# Antibody side chains at the surface of a DUF6514 family protein

The surface this antibody Fv covers is a patchwork: a loop bearing an arginine, a strand with hydrophobic side chains, and a helical face mixing aromatic and acidic residues. It belongs to a DUF6514 family protein from Fournierella sp., and the sequence may represent just one domain.

Target: MTAAVNEAPKAKHTFQYLPLAQVTRARGSKKFYPTYGLQVIADGFELFRLNDVTMDMVMMVRMANMCNEGNLEPCHLYEVIDNFFGGE

Starting design: VH: QVQLVQSGAEVKKPGSSVKVSCKASGYTFTNNYIHWVRQAPGQGLEWMGWINLNDGNTQYNEKFKGRVTITADKSTSTAYMELSSLRSEDTAVYYCAREFNGLRYWGQGTTVTVSS VL: DIQMTQSPSSLSASVGDRVTITCKASQNIGFDLAWYQQKPGKAPKSLISSGALLQSGVPSRFSGSGSGTDFTLTISSLQPEDFATYFCQQNYDDKFTFGQGTKVEIK

Predicted structure:
Amino acid sequence: MTAAVNEAPKAKHTFQYLPLAQVTRARGSKKFYPTYGLQVIADGFELFRLNDVTMDMVMMVRMANMCNEGNLEPCHLYEVIDNFFGGE
Amino acid sequence: QVQLVQSGAEVKKPGSSVKVSCKASGYTFTNNYIHWVRQAPGQGLEWMGWINLNDGNTQYNEKFKGRVTITADKSTSTAYMELSSLRSEDTAVYYCAREFNGLRYWGQGTTVTVSS
Amino acid sequence: DIQMTQSPSSLSASVGDRVTITCKASQNIGFDLAWYQQKPGKAPKSLISSGALLQSGVPSRFSGSGSGTDFTLTISSLQPEDFATYFCQQNYDDKFTFGQGTKVEIK
């Protein structure tokens, strides 16, 4: 029996969800619009980003804040997006 | 909640045309692209083109240029893919898919069989 | 056009094996890479978007990694329901090019 080291629980990752202001062009069009994507960071490293999630800055910021406050696991991100924007 | 429902299977003769429908329901994001993808028996996925339901703009795979036409009825949220001058090698399952950072939502597929 | 090359084209594996599938883009596509799973007779299912983001309900044994030109799909412990064909696809430009697919078969 070792009294020394039990394998410590893995440290919980810290996830950050950062709104990305973007200028998006509809394909085959000369029109540009402001849109908002989302950058997802784990422990200071970029994991991925989503582009062109919404044109609604206020809702994007609210969603990102909720994700950050809850330290949302990225595997649940699509469920959150669907809840925020799925009624359009 | 997003659903894509396609029209039923078709059996067509060579030289004819087929028009497959794809009705979208559920929420929409900023962009509203519907893609068409086909798969011949035993083959991989082949991107055919897309339409933006908001403005009607399209893009096509050059392989199908001149034979494929993608249209939409905005009032019913329905996209259509018409493939003309059918040949036996056009026998495939035709899928529609809704874009959100990739092709996130897929229709059930429509089997088109081209035979004499 | 951006070409997507998958490796291998097929593989045989046993339940419990670690499976790795790679996808290489002919140019830098950032994170704009998706993975799809397709079982016989079924529509493709979106598995991973943006290189690493799991779709809802996708088991944690699936993971994606990479950016730029080199991307990997990993199944950490293969299950019976994972025998399928897997496709990568770029969504970087206007033309959403697929890889040729990787068939994962029972050994």

Nothing here is measured in a lab: the structures are predicted, and each effect is judged from the computed interface. Residues are numbered sequentially along each chain, without an antibody numbering scheme. Each variant is built on and compared with the incumbent, the best design so far.

## Heavy-chain D55S and F100Y

What happens when D55, which grazes target A26, becomes serine, and F100, which lies against target V53, Y78 and I81 from CDR-H3, becomes tyrosine?

The variant underperforms in silico and cannot be placed reliably on the target. A hydroxyl may suit that hydrophobic patch poorly, though either replacement could be responsible.

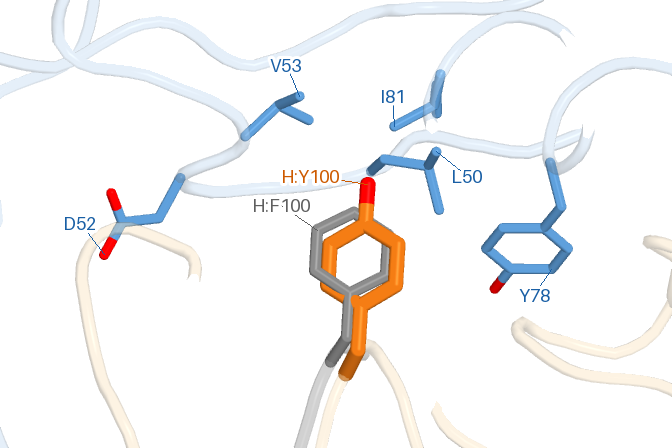
Heavy-chain F100Y near target V53, Y78 and I81, with the old side chain gray, the new one orange and target residues blue. These views use one predicted model apiece and draw its polar contacts as dashes; the text follows the consensus of the predictions, so the two can differ.

## Light-chain D94E

D94 in CDR-L3 rests against target R27. What does a longer acid do there?

It is predicted to improve binding, and E94 is carried forward. The contact is still with R27, and no new salt bridge appears. The extra reach may let the acid sit more comfortably beside the arginine.

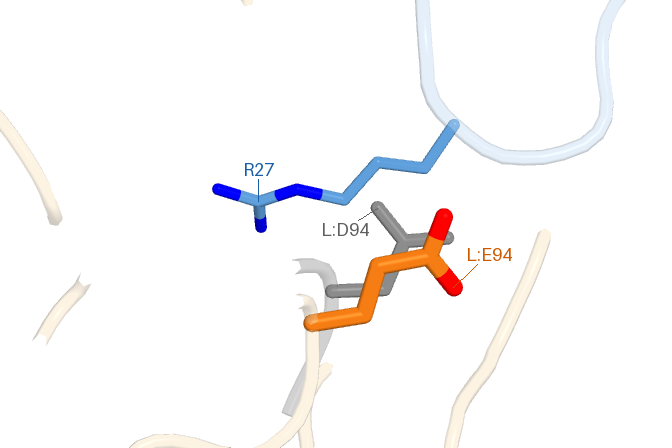
Light-chain D94E beside target R27.

## Heavy-chain N31H

In the incumbent, N31 of CDR-H1 only brushes target A26 and D52. How does histidine compare?

Predicted binding is reduced. H31 hydrogen-bonds to target T24 and touches D52, but neighboring heavy-chain T30 shifts its hydrogen bond from the D52 side chain to the backbone. That disturbance may outweigh the new bond.

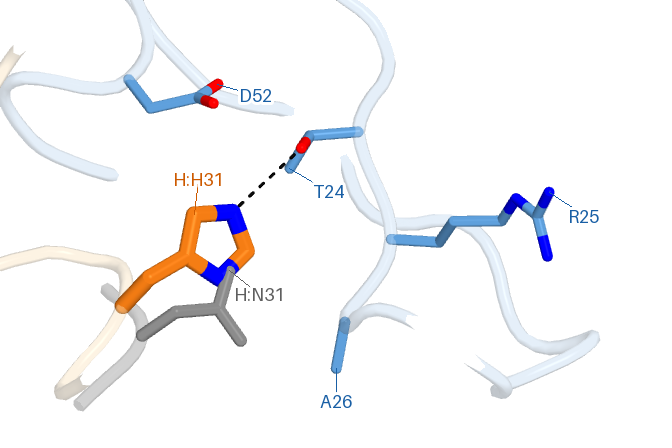
Heavy-chain N31H with target T24, A26 and D52.

## Heavy-chain R104D and light-chain L54K

R104 leans on target Y78 and forms a salt bridge with target D82, while L54 touches target C75. What follows from making them aspartate and lysine?

The variant underperforms badly in silico, with no dependable binding mode. An acid facing D82 would probably turn attraction into repulsion, and the lysine may add a cost of its own.

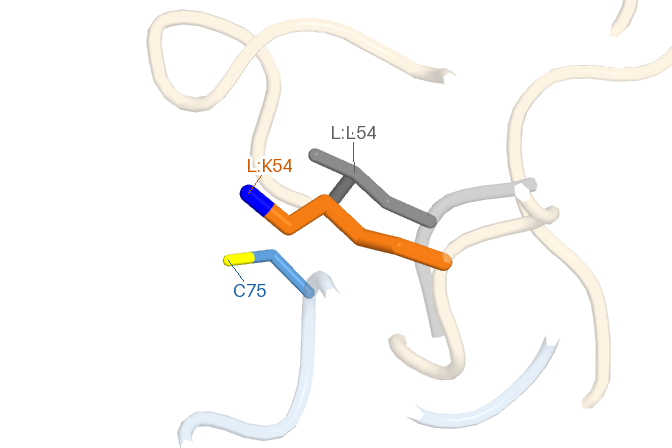
Light-chain L54K near target C75, with the variant laid onto the earlier design's pose.

## Heavy-chain N101K and light-chain E94Y

N101 contacts target L50 and hydrogen-bonds to the backbone of target N51; E94 sits against target R27. How do lysine and tyrosine fare?

Together they are predicted to impair binding. The L50 and R27 contacts survive, but the N51 bond goes, and light-chain S50 loses target F48 and its bond to the R49 backbone. A looser hold on this stretch is a plausible cause.

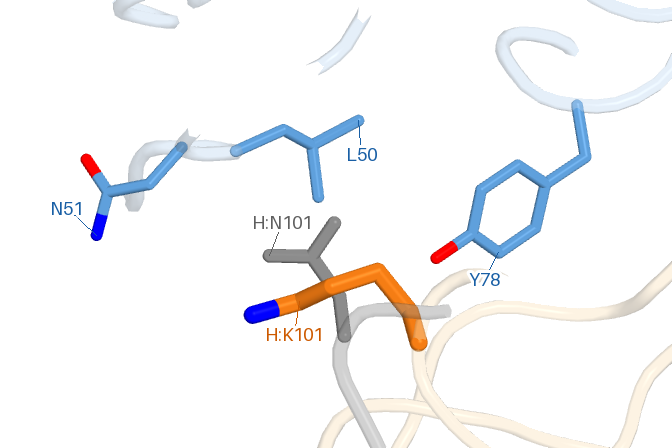
Heavy-chain N101K with target L50, N51 and Y78.

## Heavy-chain F100A and light-chain S49N

F100 meets target V53 and Y78, and framework residue S49 hydrogen-bonds to that same tyrosine. What if they become alanine and asparagine?

Predicted binding is sharply reduced, and no credible pose emerges. Removing the ring while enlarging the serine probably spoils the fit around Y78, although their shares cannot be separated.

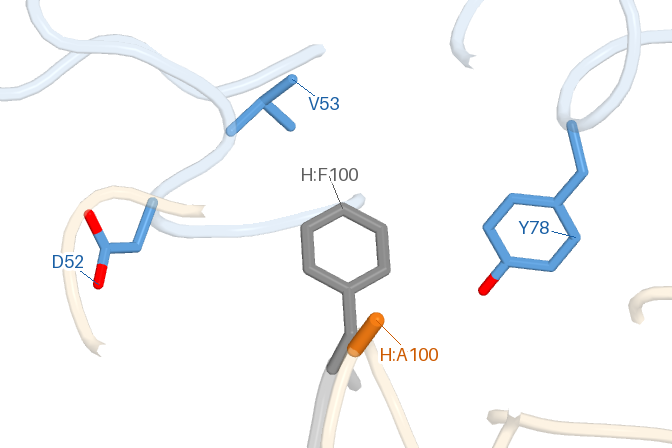
Heavy-chain F100A near target D52, V53 and Y78.

## Light-chain Q55V and S56N

In CDR-L2, Q55 lies against target Y78, and S56 skims target Y78, E79 and D82. What do valine and asparagine bring?

The pair is predicted to impair binding severely. V55 keeps Y78 and N56 touches E79, yet heavy-chain F100 loses target V53, N101 its bond to target N51, and R104 its salt bridge. The replacements seem to unsettle CDR-H3 indirectly.

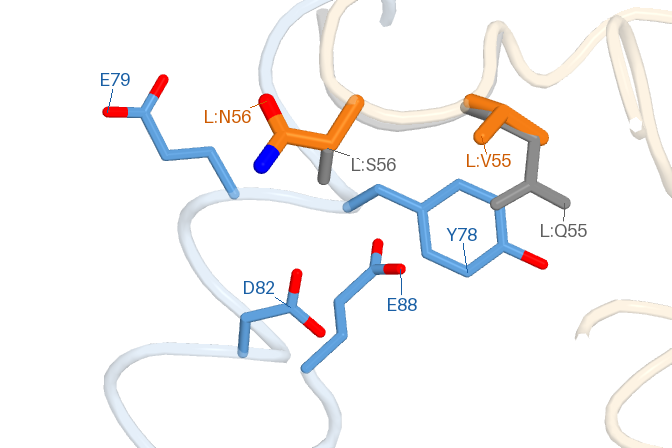
Light-chain Q55V and S56N with target Y78, E79 and D82.

## Light-chain F96M

F96 in CDR-L3 lies against target R27. What changes with a flexible methionine?

This variant underperforms in silico. M96 hardly reaches R27, though heavy-chain F100 picks up target I81. A flat ring may support the arginine, or the surrounding antibody loops, better.

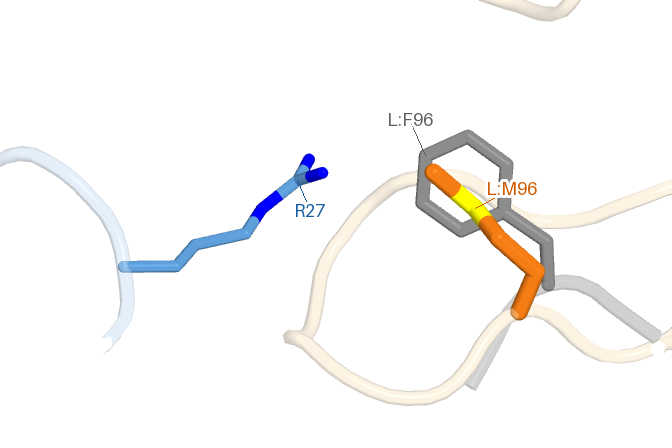
Light-chain F96M beside target R27.

## Heavy-chain N52F

N52 in CDR-H2 makes glancing contact with target A26. What is the effect of phenylalanine?

Predicted binding is reduced. F52 settles against A26, heavy-chain F100 reaches target I81, and heavy-chain Y105 bonds to target D82. However, heavy-chain T30 loses its bond to target D52 and its contact with M55, suggesting that the bulk displaces CDR-H1.

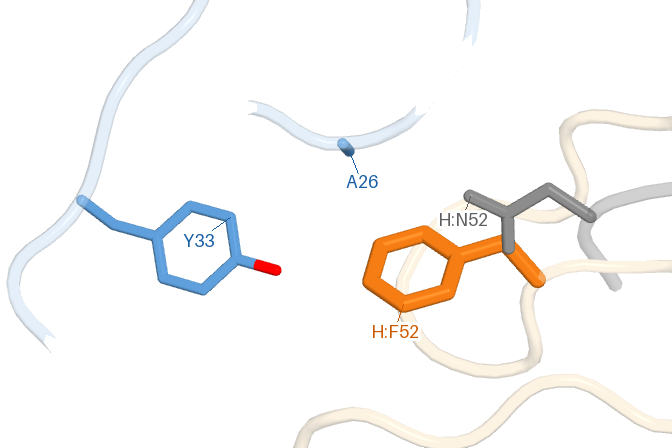
Heavy-chain N52F near target A26 and Y33.

## Heavy-chain Y27S and R104K

Y27 covers target F85, G86 and G87, while R104 engages target Y78 and D82. How do serine and lysine perform?

They underperform by a wide margin in silico, leaving the pose uncertain. Lysine keeps the charge but lacks arginine's flat, hydrogen-bonding head, which may matter here. Serine's part is not isolated.

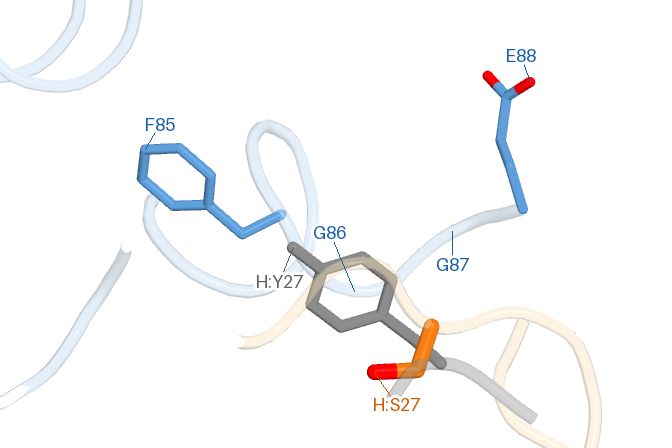
Heavy-chain Y27S near target F85, G86 and G87.

## Heavy-chain W50D and light-chain F31M

W50 flanks target R27, and F31 rests on target E46, L47 and F48. What comes of exchanging these rings for aspartate and methionine?

Predicted binding is greatly reduced. D50 forms a salt bridge with R27, but M31 finds no stable partner, light-chain S50 leaves target F48 and R49, and heavy-chain N57 loses its bond to the R27 backbone. The charge pair apparently cannot repay these losses.

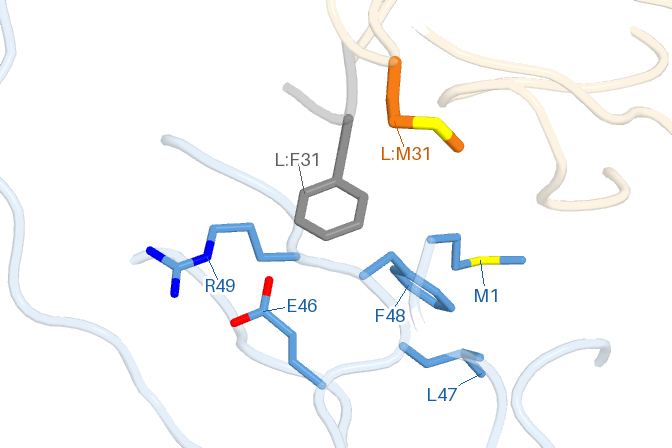
Light-chain F31M with target E46, L47, F48 and R49.

## Heavy-chain N31R and N57D

N31 sits lightly against target A26 and D52, and N57 hydrogen-bonds to the backbone of target R27. What if both become charged?

The replacements are predicted to impair binding. R31 forms a salt bridge with D52 but approaches the positive R27, and D57 bonds to the target S29 backbone instead. As with N31H, heavy-chain T30 loses its bond to the D52 side chain, so a larger residue 31 may intrude on it.

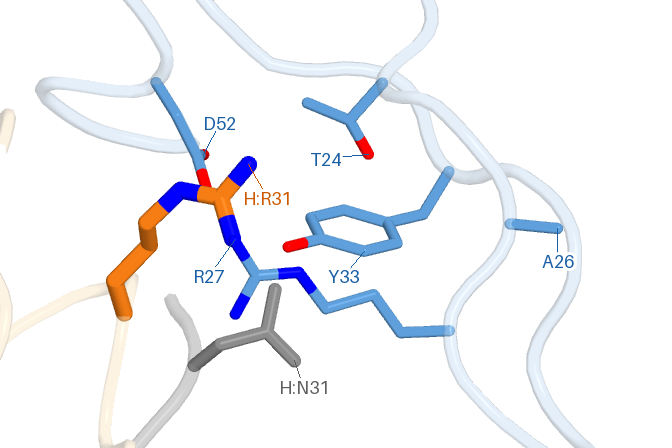
Heavy-chain N31R with target R27, Y33 and D52.

## Heavy-chain Y27T and light-chain D32L

Y27 spans target F85 through G87, whereas D32 just reaches target N51. Where do threonine and leucine leave the design?

Predicted binding is essentially unchanged, and the incumbent stays. T27 hydrogen-bonds to the G86 backbone, heavy-chain F29 takes up F85, and L32 remains marginal. These gains may offset the light chain's lost contacts with target C75 and R27. A ring at position 27 looks dispensable in this setting.

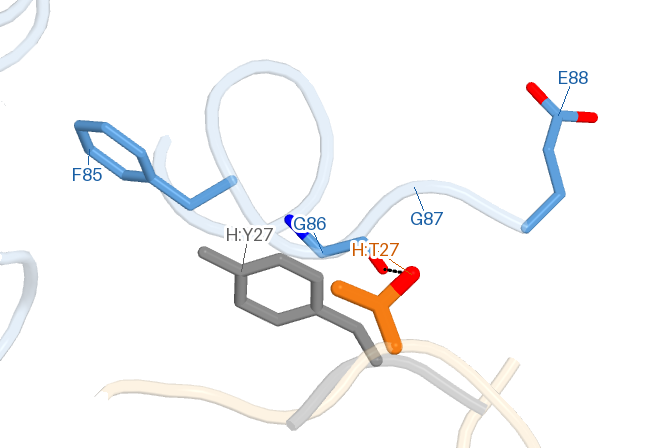
Heavy-chain Y27T near target F85, G86 and G87.

## Heavy-chain N101M and light-chain S50Y

N101 and S50 hydrogen-bond to the target backbone at N51 and R49, while touching target L50 and F48, respectively. How do methionine and tyrosine compare?

The variant underperforms in silico. M101 touches L50 and Y50 meets F48 and L50, but both hydrogen bonds vanish, the pose moves, and heavy-chain R104 loses its salt bridge. Small polar residues probably position the antibody more precisely here.

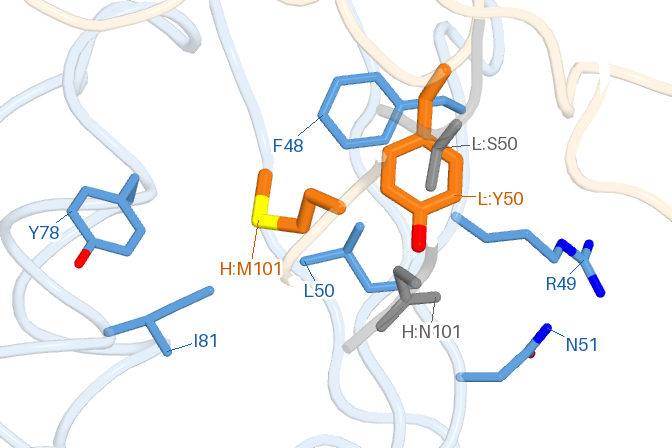
Light-chain S50Y and heavy-chain N101M with target F48, R49, L50 and N51.

## Heavy-chain F29H and light-chain S56K

F29 makes faint contact with target V53 and F85, as S56 does with target Y78, E79 and D82. What do histidine and lysine do?

Predicted binding is improved, and both replacements join the incumbent. H29 touches F85 and hydrogen-bonds to its backbone. K56 lies along Y78 and E79 and forms a salt bridge with D82. Positive charge plausibly suits this acidic face, but either replacement could supply the gain.

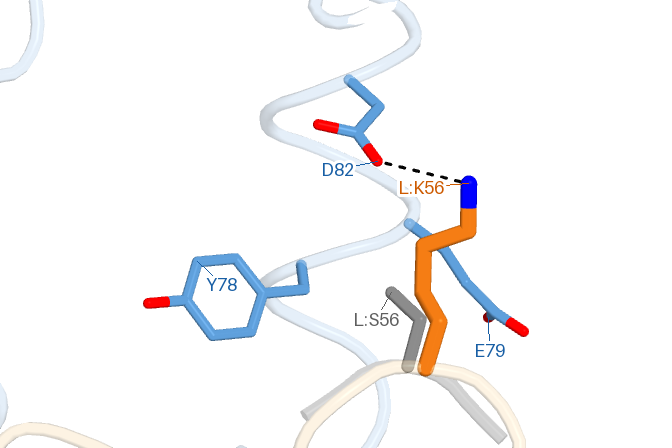
Light-chain S56K with target Y78, E79 and D82.

## Heavy-chain H29L

H29 touches target F85 and bonds to its backbone. What happens with leucine?

The variant performs about equally in silico, so H29 stays. L29 gives up F85 and only grazes target V53. The histidine's bond therefore seems unnecessary, which hints that light-chain K56 drives the preceding gain.

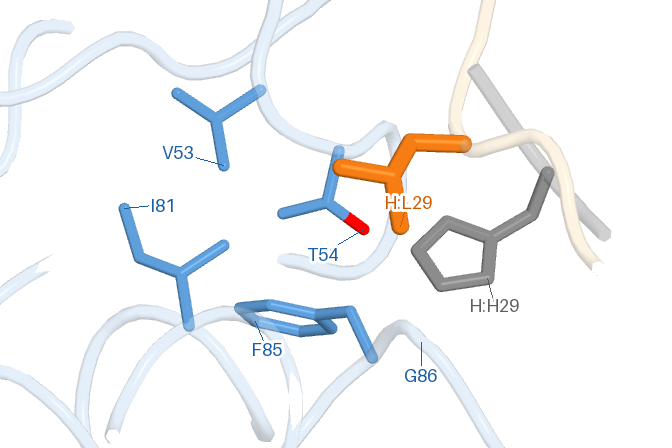
Heavy-chain H29L near target V53 and F85.

## Heavy-chain D55P and light-chain F31W

D55 brushes target A26, and F31 now contacts target E46, F48 and R49. What is the result with proline and tryptophan?

The pair is predicted to impair binding heavily. P55 has no consistent contact, and W31 scarcely meets target L47. Despite new heavy-chain contacts elsewhere, the bonds from heavy-chain N101 and light-chain S50 to the target backbone disappear. Tryptophan may fit the strand poorly, and proline may distort CDR-H2.

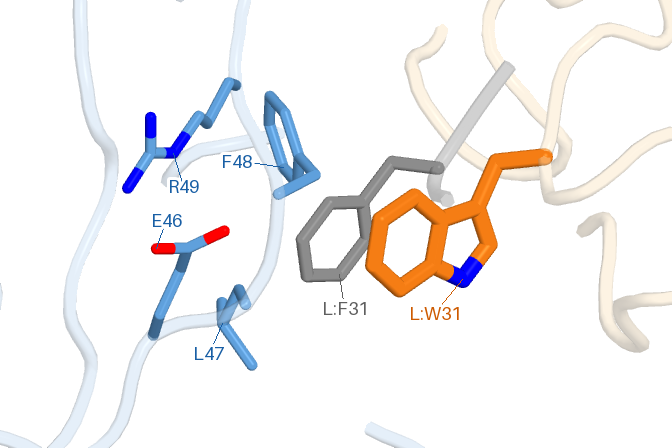
Light-chain F31W with target E46, L47, F48 and R49.

## Heavy-chain H29L and H35W

H29 engages target F85, while H35 lies at the fringe of target R27. How does leucine fare alongside tryptophan?

This variant outperforms the incumbent in silico and replaces it. L29 rests on F85, W35 stays at the fringe of R27, and heavy-chain N57 and light-chain F96 lose their R27 contacts. Since H29L alone is neutral, the gain probably comes from W35 or the combination. The contacts do not explain it.

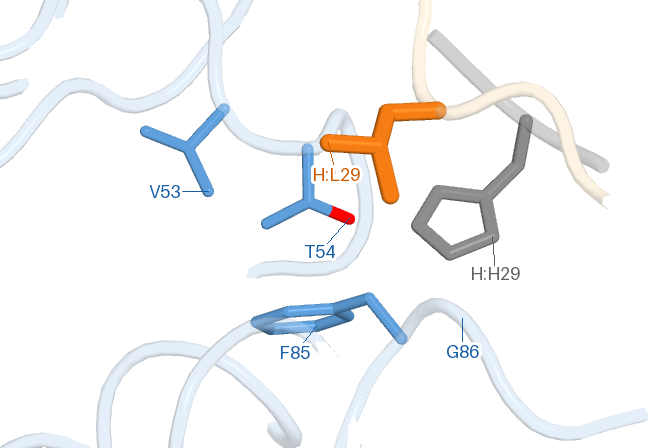
Heavy-chain H29L with target V53, T54, F85 and G86.

## The resulting design

The best design overall carries heavy-chain F29L and H35W with light-chain S56K and D94E. Its interface is confidently modelled, and it far outperforms the start in silico.

Final design: VH: QVQLVQSGAEVKKPGSSVKVSCKASGYTLTNNYIWWVRQAPGQGLEWMGWINLNDGNTQYNEKFKGRVTITADKSTSTAYMELSSLRSEDTAVYYCAREFNGLRYWGQGTTVTVSS VL: DIQMTQSPSSLSASVGDRVTITCKASQNIGFDLAWYQQKPGKAPKSLISSGALLQKGVPSRFSGSGSGTDFTLTISSLQPEDFATYFCQQNYDEKFTFGQGTKVEIK

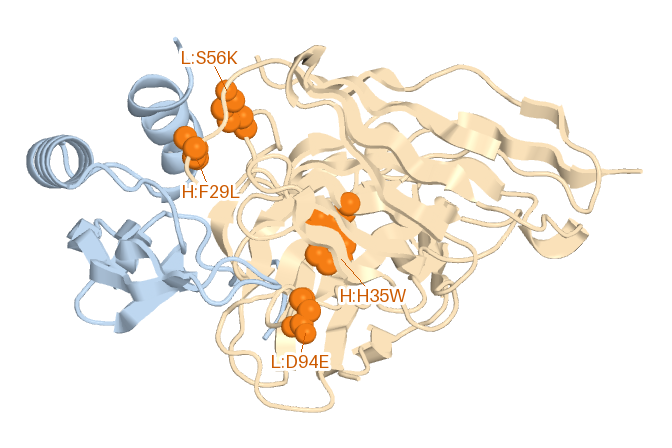
The final complex, with the target pale blue, the binder pale orange and side chains that differ from the start as orange spheres.

## What does this target want from a binder?

At target Y78 and D82, the predictions favor aromatic packing and positive charge: heavy-chain F100 and R104, with light-chain S49, L53, Q55 and K56. Along target F48 to N51, they favor light-chain F31 and small backbone-bonding residues, light-chain S50 and heavy-chain N101.

Around target R27, the preferred setting combines rings and acids: heavy-chain Y33, W50 and E99, with light-chain F96 and E94 nearby. Target D52 is best served by compact, polar heavy-chain T30 and N31. Heavy-chain positions 27 and 29, near target F85, are more forgiving, and W35 is favored alongside L29.

The predictions argue against crowding heavy-chain T30, trading backbone hydrogen bonds for bulk, or facing target D82 with an acid. Much of this rests on paired replacements, but a new contact repeatedly fails to help when established ones are lost with it.